Biochemist: The target is a glutathione S-transferase family protein from Pseudomonas.

Target sequence: MALNPAGKVPTLVDHTSTPPLVINQSNAIIQFADAKAPGRLAPAHSGPKRDRVLDRYFFFVTDVIGPSHAAFFLRQAGLIDAATVIDQRVIEQLVYAERFLTGDFMAGDQFSMADISAFTIAASIHDRLDWAVLSRLSRWFDAIEARPAVQRGLKAFQNH

Starting minibinder: MIKIKEFELTDDDGNTVRVTAEYDTDDPDDPYPFSKVVLEFETPPFDPDIIALLARDRISRRR

Predicted structure:
């Protein structure tokens, strides 16, 4: 049975604005978080390092997460063979991202929003990845997962 | 049946976000049955890692 995905899109409400700011898109919420804490999710100033973060961030948003949503809708419509083709592409794109890990993170030597978008989709399809042959991605995933803030986020619904 | 889950998280700087979600007790096959997740706060900035994790999309978990 397929779920209605419209009901699972998060909303952020920022009451520091008058009237309150409402953001309904998960990837816009991440951009909002970056803007509120300059330097934490991307370099604070424009430049090549920030451009690389956005390049990698949108790779995961548009080439991995977006197609994964499309496969879900095709499966919901009963188009299983078509959904399977797209799911295979999603896996291939995430496997391709192992090339980005020349260092510790998806967009360089510092944790960024690119790691958040990558971790989100990698966690979502975790059981479909052959981690035994993905040594860089495996080490990266474990390192991101071990971050205290990530642990608090992952456990939030479990603990409450 | 649709129920409401509500809780508050605090980051390392003492800032809080209130989380409200709906969940359907009649869908036992969904390992993450939460929908309409709302994140509310009055004292920014909240830990961006936690916000980003709570904002993630769950659609791709279904096959």
């Amino acid at each position: 049975m397929a779920l209605n995905p419209a009901g699972k899109v998060p909303t952020l409400v920022d009451h520091t604005s008058t009237p309150p700011l409402v953001i309904n898109q998960s990837n816009a919420i991440i951009q909002f978080a970056d803007a509120k804490a300059p330097g934490r999710l991307a370099p604070a100033h424009s430049g090549p390092k920030r451009d690389r973060v956005l390049d990698r961030y949108f790779f995961f948003v548009t080439d991995v997460i977006g197609p994964s949503h499309a496969a879900f809708f095709l499966r919901q419509a009963g188009l299983i063979d078509a959904a399977t083709v797209i799911d295979q592409r999603v896996i291939e794109q995430l496997v391709y991202a192992e090339r980005f890990l020349t260092g510790d993170f998806m967009a360089g030597d510092q944790f960024s929003m690119a790691d958040i978008s990558a971790f989100t989709i990698a966690a979502s399809i975790h059981d479909r990845l052959d981690w035994a042959v993905l040594s860089r991605l495996s080490r990266w995933f474990d390192a991101i997962e071990a971050r205290p803030a990530v642990q608090r986020g992952l456990k939030a619904f479990q603990n409450h | 049946m649709i129920k409401i889950k509500e809780f508050e998280l605090t980051d390392d700087d003492g800032n809080t976000v209130r989380v409200t979600a709906e969940y359907d007790t009649d869908d036992p096959d969904d390992p993450y049955p939460f929908s309409k997740v709302v994140l509310e706060f009055e004292t920014p900035p909240f830990d961006p890692d936690i916000i980003a994790l709570l904002a993630r999309d769950r659609i791709s978990r279904r096959r």

Structural biologist: All structures and outcomes here are computed rather than measured, with each effect judged by comparing predicted interfaces.

Biochemist: What does R56->L + R61->F do to the starting design, our first template?

Structural biologist: Predicted affinity is about the same, so the template stays. In the binder's helix, L56 keeps the arginine's contact with target T120 and adds L154. In the tail, F61 loses the contact with target S124. Binder L54 also lets go of target F157, so gains and losses may cancel.

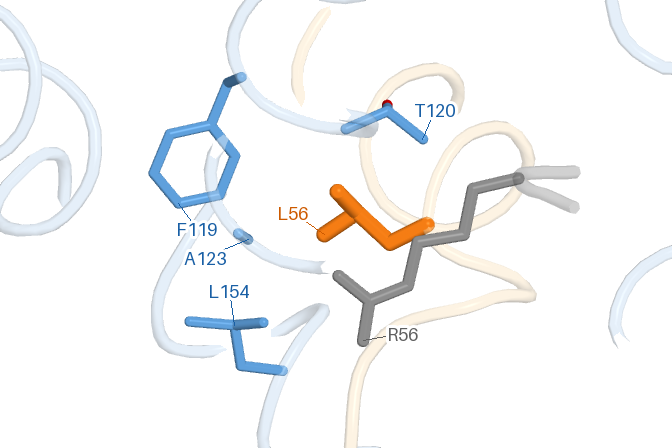
R56->L near target F119, T120 and L154, with the old side chain gray, the new one orange and target residues blue. These views use one predicted model apiece and draw its polar contacts as dashes; a bond that most other predictions lack is treated as absent in the text.

Biochemist: And Y32->E + V37->I + P48->A + R61->L?

Structural biologist: No real change is expected, and none is kept. On the binder's third strand, I37 meets target P10 and F157 just as valine does. At the start of the helix, A48 holds target A33 and L41 but loses A37 and R40. Loop residues E32 and L61 only graze the target.

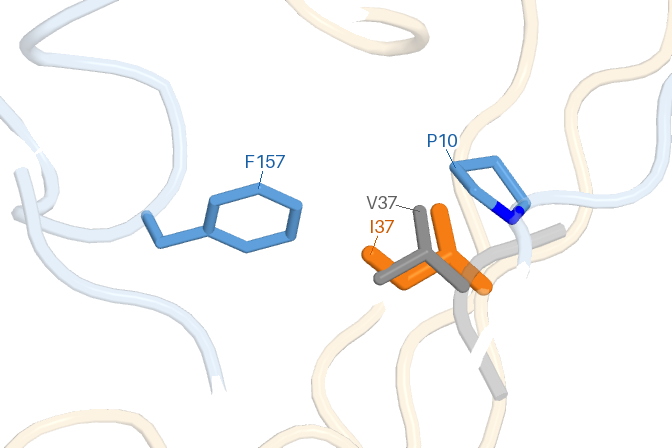
V37->I beside target P10 and F157.

Biochemist: What about I59->V + S60->E, at the helix's far end?

Structural biologist: Predicted affinity holds level, and the template stands. V59 still rests on target H69, adds F72 and makes a backbone hydrogen bond to S124. E60 hardly engages the target, much like the serine. The added contacts bring no evident benefit.

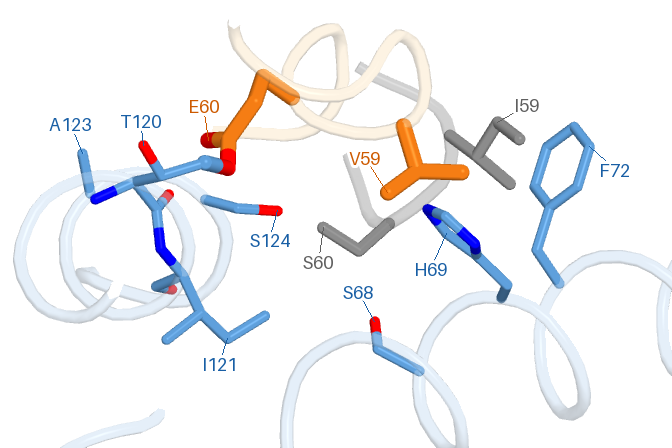
I59->V + S60->E near target H69, F72 and S124.

Biochemist: How does D12->V + Y32->W + R62->Q + R63->Y fare?

Structural biologist: It is expected neither to help nor to hurt, so it is set aside. All four lie in loops. W32 packs against target F157 and makes a backbone hydrogen bond to K8, both of which the tyrosine only brushes. The other three make no lasting contact, while binder L9 and L54 lose target A156 and F157, respectively.

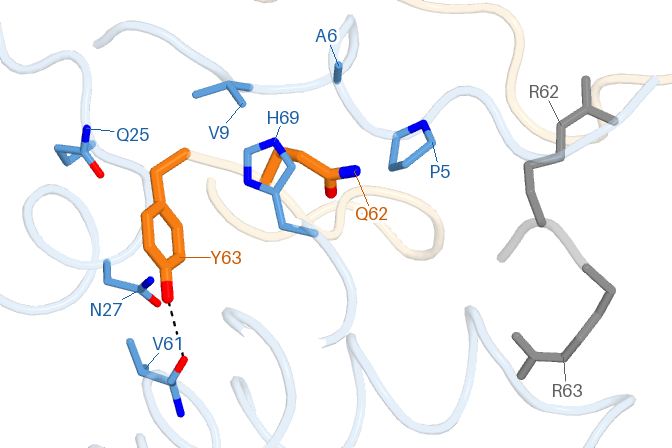
R62->Q + R63->Y, with the old binder laid onto the new pose, near target V9, Q25 and H69.

Biochemist: What comes of F34->Y + I59->Q?

Structural biologist: Predicted affinity is essentially unchanged, as is the template. Loop residue Y34 keeps its ring against target F157 and adds a hydrogen bond to that residue's backbone. Q59 gives up isoleucine's packing on target H69 and only skims F72 and F73, which may offset the new bond.

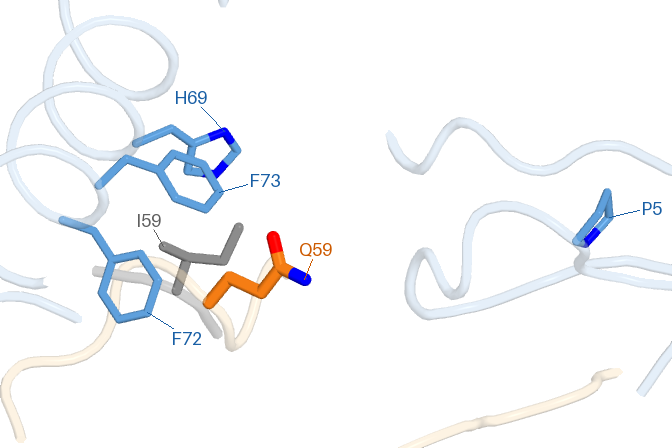
I59->Q near target H69, F72 and F73.

Biochemist: And I50->T + I51->L, in the helix?

Structural biologist: The pair is predicted to be neutral and isn't kept. T50 loses target A149 but stays against R152, now with a hydrogen bond. Position 51 trades target A33 for L12, one nonpolar neighbor for another. A small, uncharged polar side chain seems acceptable at binder position 50.

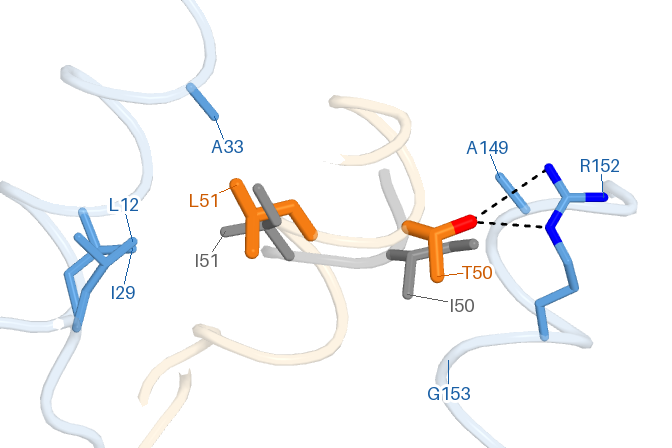
I50->T + I51->L among target L12, A33, A149 and R152.

Biochemist: What happens with L9->Q + S35->G + V38->S + D57->K?

Structural biologist: This set is expected to hurt and is dropped. In the template, L9 on the first strand touches target A156, and helix residue D57 touches H69. The variant has no reliable pose, so its contacts are unknown. Binder S35 and V38 have little target contact, but glycine and serine might weaken their strand, which pairs with the target's backbone.

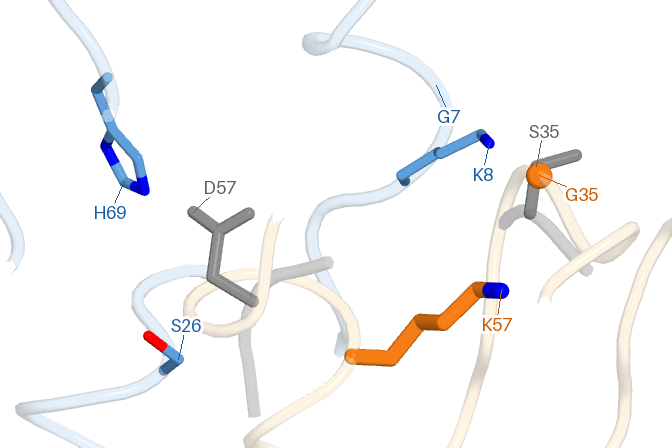
S35->G + D57->K, laid onto the earlier design's pose, near target G7, K8 and H69.

Biochemist: What does D49->E + R56->L give?

Structural biologist: Predicted affinity is higher, and this becomes the template. Helix residue E49 preserves the aspartate's salt bridge to target R147 and its packing on F111 and A149. L56 extends from target T120 to I30, I116 and S117, a partly nonpolar patch that plausibly suits leucine better than arginine. However, the same leucine brings no predicted gain alongside F61, so neither mutation earns sole credit.

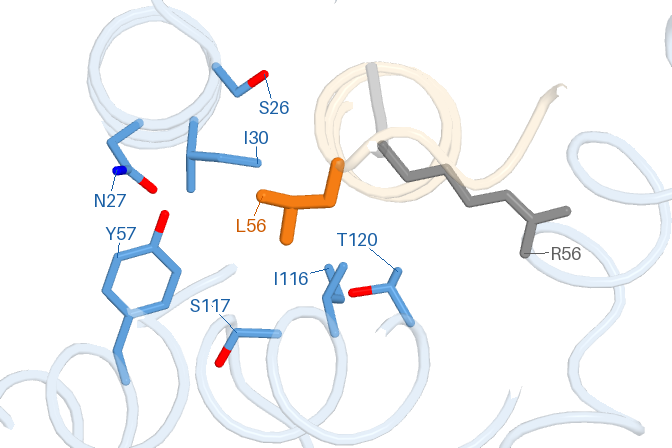
R56->L among target I30, I116, S117 and T120.

Biochemist: And Y32->Q + P48->R?

Structural biologist: Predicted affinity is lower, so neither stays, and the variant cannot be placed with confidence. In the template, Y32 makes a backbone hydrogen bond to target K8, and P48 nestles against A33, A37, R40 and L41. Arginine there would bring bulk and positive charge close to target R40, a possible cause, though the pair isn't separated.

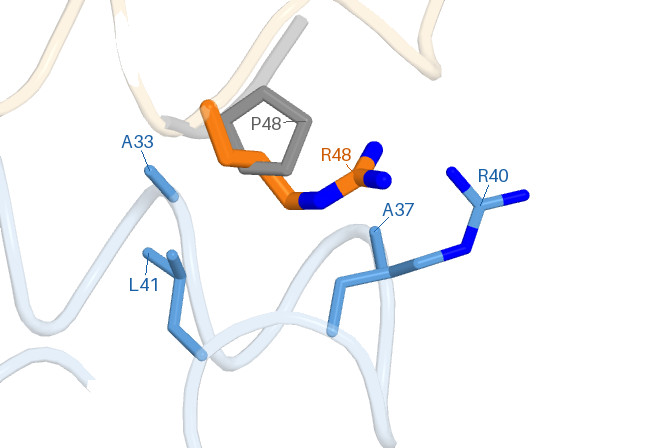
P48->R beside target A33, A37, R40 and L41.

Biochemist: How about R58->V + S60->N, late in the helix?

Structural biologist: They are expected to help, and both enter the template. R58 only brushes the target, whereas valine packs against its nonpolar V9 and F157. S60 has no lasting contact, but asparagine reaches target I65, T120 and I121, hydrogen-bonds to H69 and T120, and makes a backbone hydrogen bond to S124. Two underused positions now engage, and either could drive the gain.

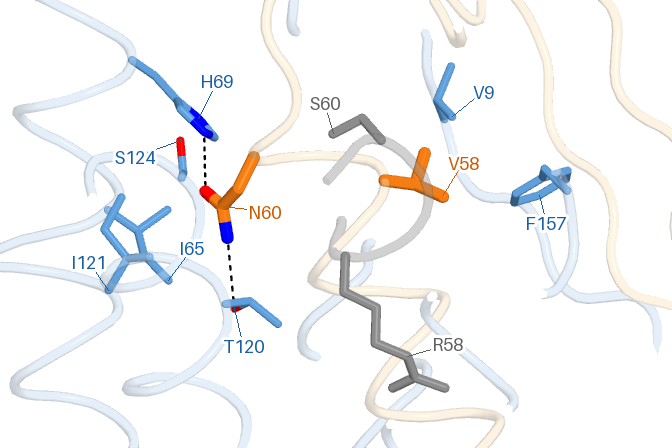
R58->V + S60->N, with the old binder laid onto the new pose, near target V9, H69, T120 and F157.

Biochemist: What is the outcome of F41->L + I50->D?

Structural biologist: Predicted affinity falls, and the template stays. On the third strand, L41 keeps the backbone pairing with target V13 and H15 and the packing on L12 and F32, but loses D14. D50 exchanges packing on target A149 and R152 for a salt bridge to R152. This trial alone can't say which mutation is responsible.

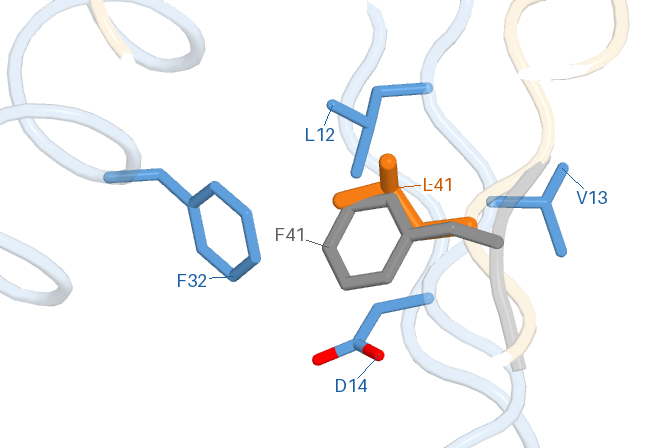
F41->L beside target L12, V13, D14 and F32.

Biochemist: And L53->V + A55->V, in mid-helix?

Structural biologist: Here predicted affinity rises, giving a new template. V53 keeps target V150, G153 and L154 while swapping F119 for I116. V55 reaches target P10, S26 and I30, where alanine meets only I29. Binder L54 also settles against target A156 and F157. Shrinking one side chain and enlarging another may seat the helix more snugly.

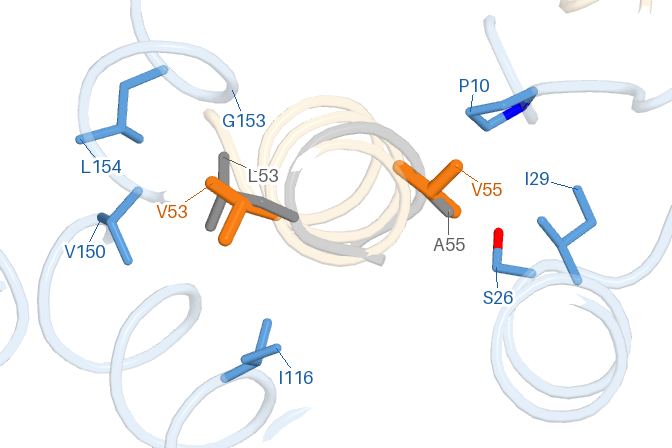
L53->V + A55->V among target P10, S26, I116, V150 and L154.

Biochemist: What does I50->D + R61->F do?

Structural biologist: It is expected to hurt badly and is discarded. D50 forms the salt bridge to target R152 and this time keeps A149. F61 finds no stable partner, where arginine just grazes target L154. Binder T10, V37 and A52 lose contacts with target R152, F157 and I30, respectively. The contacts don't readily explain so large a drop.

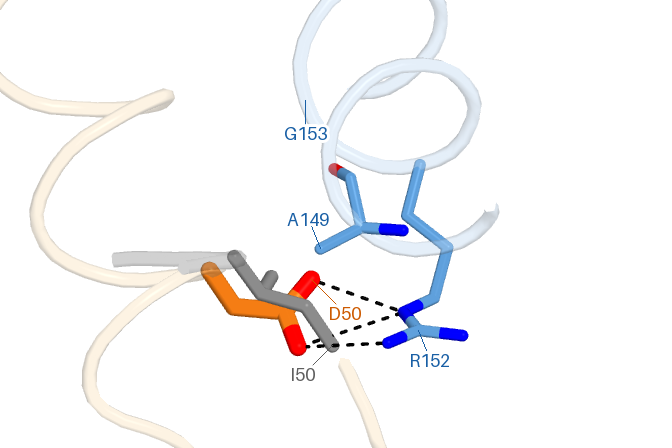
I50->D near target A149, R152 and G153.

Biochemist: What about D29->F + E40->D + P45->G + P48->M?

Structural biologist: Predicted affinity is higher, and all four join the template. Loop residue F29 reaches target Q76, which the aspartate does not. On the strand, D40 keeps the hydrogen bond to target H15 and adds packing there. Loop residue G45 gives up a faint touch on target K36. M48 holds target A33 and A37, trading R40 and L41 for K36, while binder E49 gains a salt bridge to R40. Losing two prolines may let this corner adjust, but no mutation is isolated.

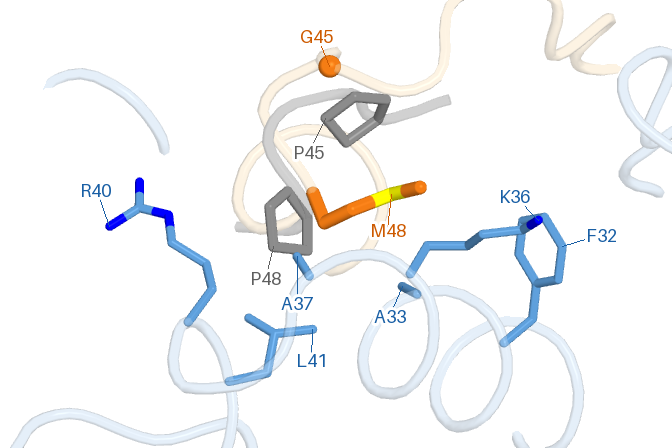
P45->G + P48->M near target A33, K36, A37 and R40.

Biochemist: How does I50->D + R63->Q turn out?

Structural biologist: Predicted affinity is lower, so the pair is dropped. D50 again touches target A149 and forms its salt bridge with R152. At the binder's tip, Q63 packs on target S124 and I125 and hydrogen-bonds to S68 and, through the backbone, R128, whereas arginine only skims S124. Meanwhile, binder N60 loses its hydrogen bond to target H69, and binder L9 and L54 both leave target A156.

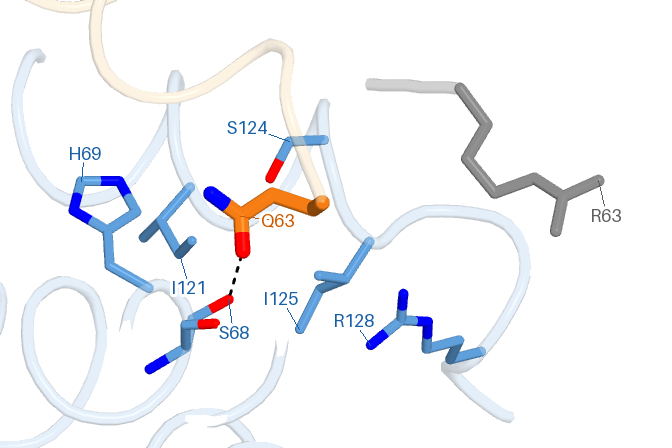
R63->Q, with the old binder laid onto the new pose, near target S68, S124, I125 and R128.

Biochemist: And F41->L + R63->Q?

Structural biologist: Predicted affinity hardly moves, and the template remains. L41 keeps the strand pairing but loses target L12 and T16, while Q63 makes only glancing contacts. Since these two are tolerated together, suspicion falls on D50, their partner in the earlier losses. Stripping water from a carboxylate, close to the binder's acidic D47 and E49, may cost more than its salt bridge repays. That also fits the tolerance of uncharged threonine there.

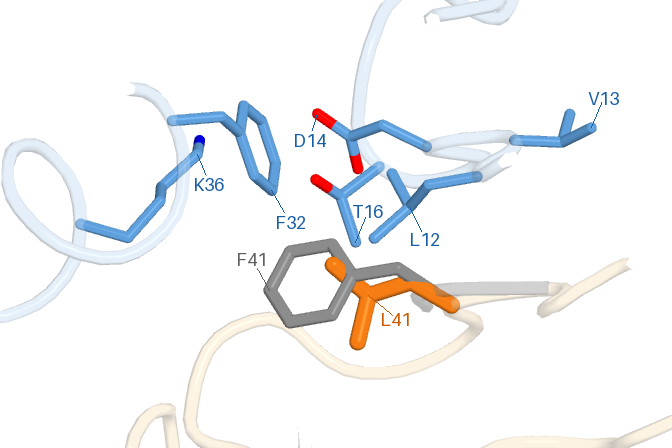
F41->L near target L12, D14, T16 and F32.

Biochemist: What follows from I59->V + R63->Q?

Structural biologist: No appreciable effect is expected, so neither is kept. V59 retains a backbone hydrogen bond to target H69 but loses isoleucine's packing on P10, S26 and H69. Q63 hydrogen-bonds to target S68 and the backbone of H69, and packs on I121 and S124. Its contacts vary between trials, suggesting a mobile tail that contributes little.

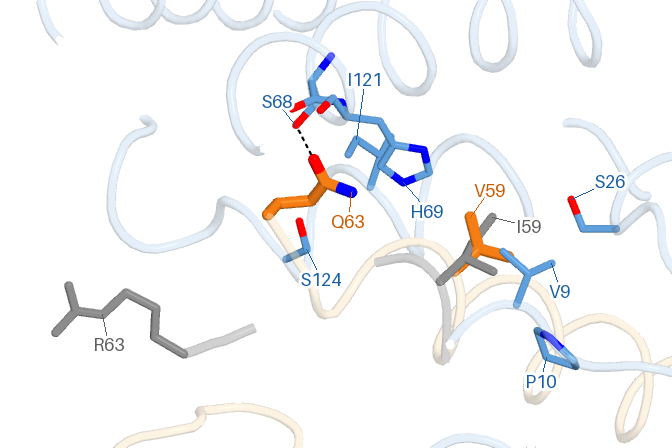
I59->V + R63->Q, with the old binder laid onto the new pose, near target P10, S68, H69 and S124.

Biochemist: And T10->D + D11->E + L54->M + L56->Y?

Structural biologist: Predicted affinity is far lower, and the binder shifts its pose, so none is kept. On the first strand, D10 loses the backbone hydrogen bond to target R152, and E11 loses a faint touch there. M54 moves from target A156 and F157 to F111 and I116. Y56 loses leucine's whole patch of target I30, I116, S117 and T120. The ring may be too bulky for it, though any of the four could contribute.

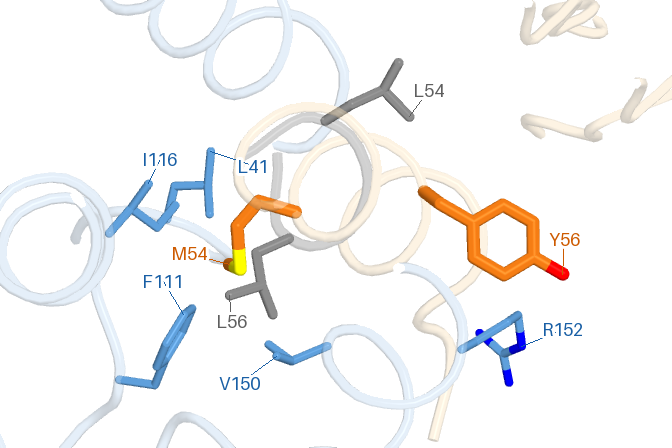
L54->M + L56->Y, with the old binder laid onto the new pose, near target F111, I116 and V150.

Biochemist: Which design comes out best overall?

Structural biologist: It is the template carrying D29->F + E40->D + P45->G + P48->M + D49->E + L53->V + A55->V + R56->L + R58->V + S60->N. Its predicted affinity is far higher than the starting design's, and its interface is confidently modelled.

Final minibinder: MIKIKEFELTDDDGNTVRVTAEYDTDDPFDPYPFSKVVLDFETPGFDMEIIAVLVLDVINRRR

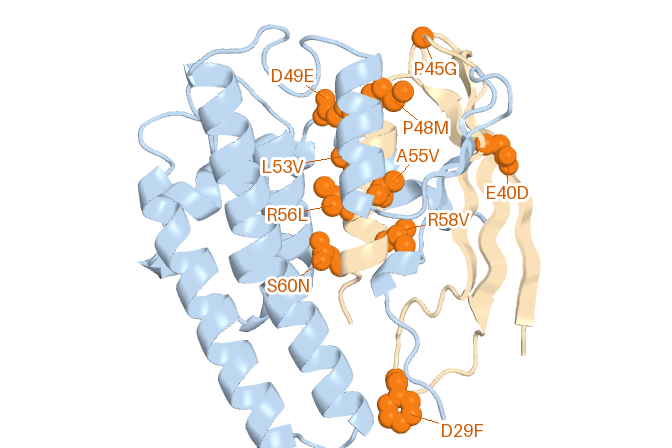
The whole final complex, with the target pale blue, the binder pale orange and side chains that differ from the start as orange spheres.

Biochemist: So what does this target want from a binder?

Structural biologist: The predictions favor an edge strand and a closely fitted helix. Binder V37, L39 and F41 pair through their backbones with target T11, V13 and H15, while binder F7, F34, V37, L54 and V58 surround target F157. The helix does best with compact nonpolar side chains: V53 against target V150 and L154, V55 against P10 and I30, and L56 against I116 and T120. Binder position 48 accepts proline, alanine or methionine beside target A33.

Polar groups are favored at the helix's ends, with binder D47 and E49 facing target R40 and R147, and N60 bonding to target H69 and T120. Binder position 50 is best left uncharged, since every variant with aspartate there has lower predicted affinity despite the salt bridge. More tentatively, because each comes with other mutations, the predictions argue against arginine at binder position 48, tyrosine at 56, and glycine or serine substitutions in the pairing strand.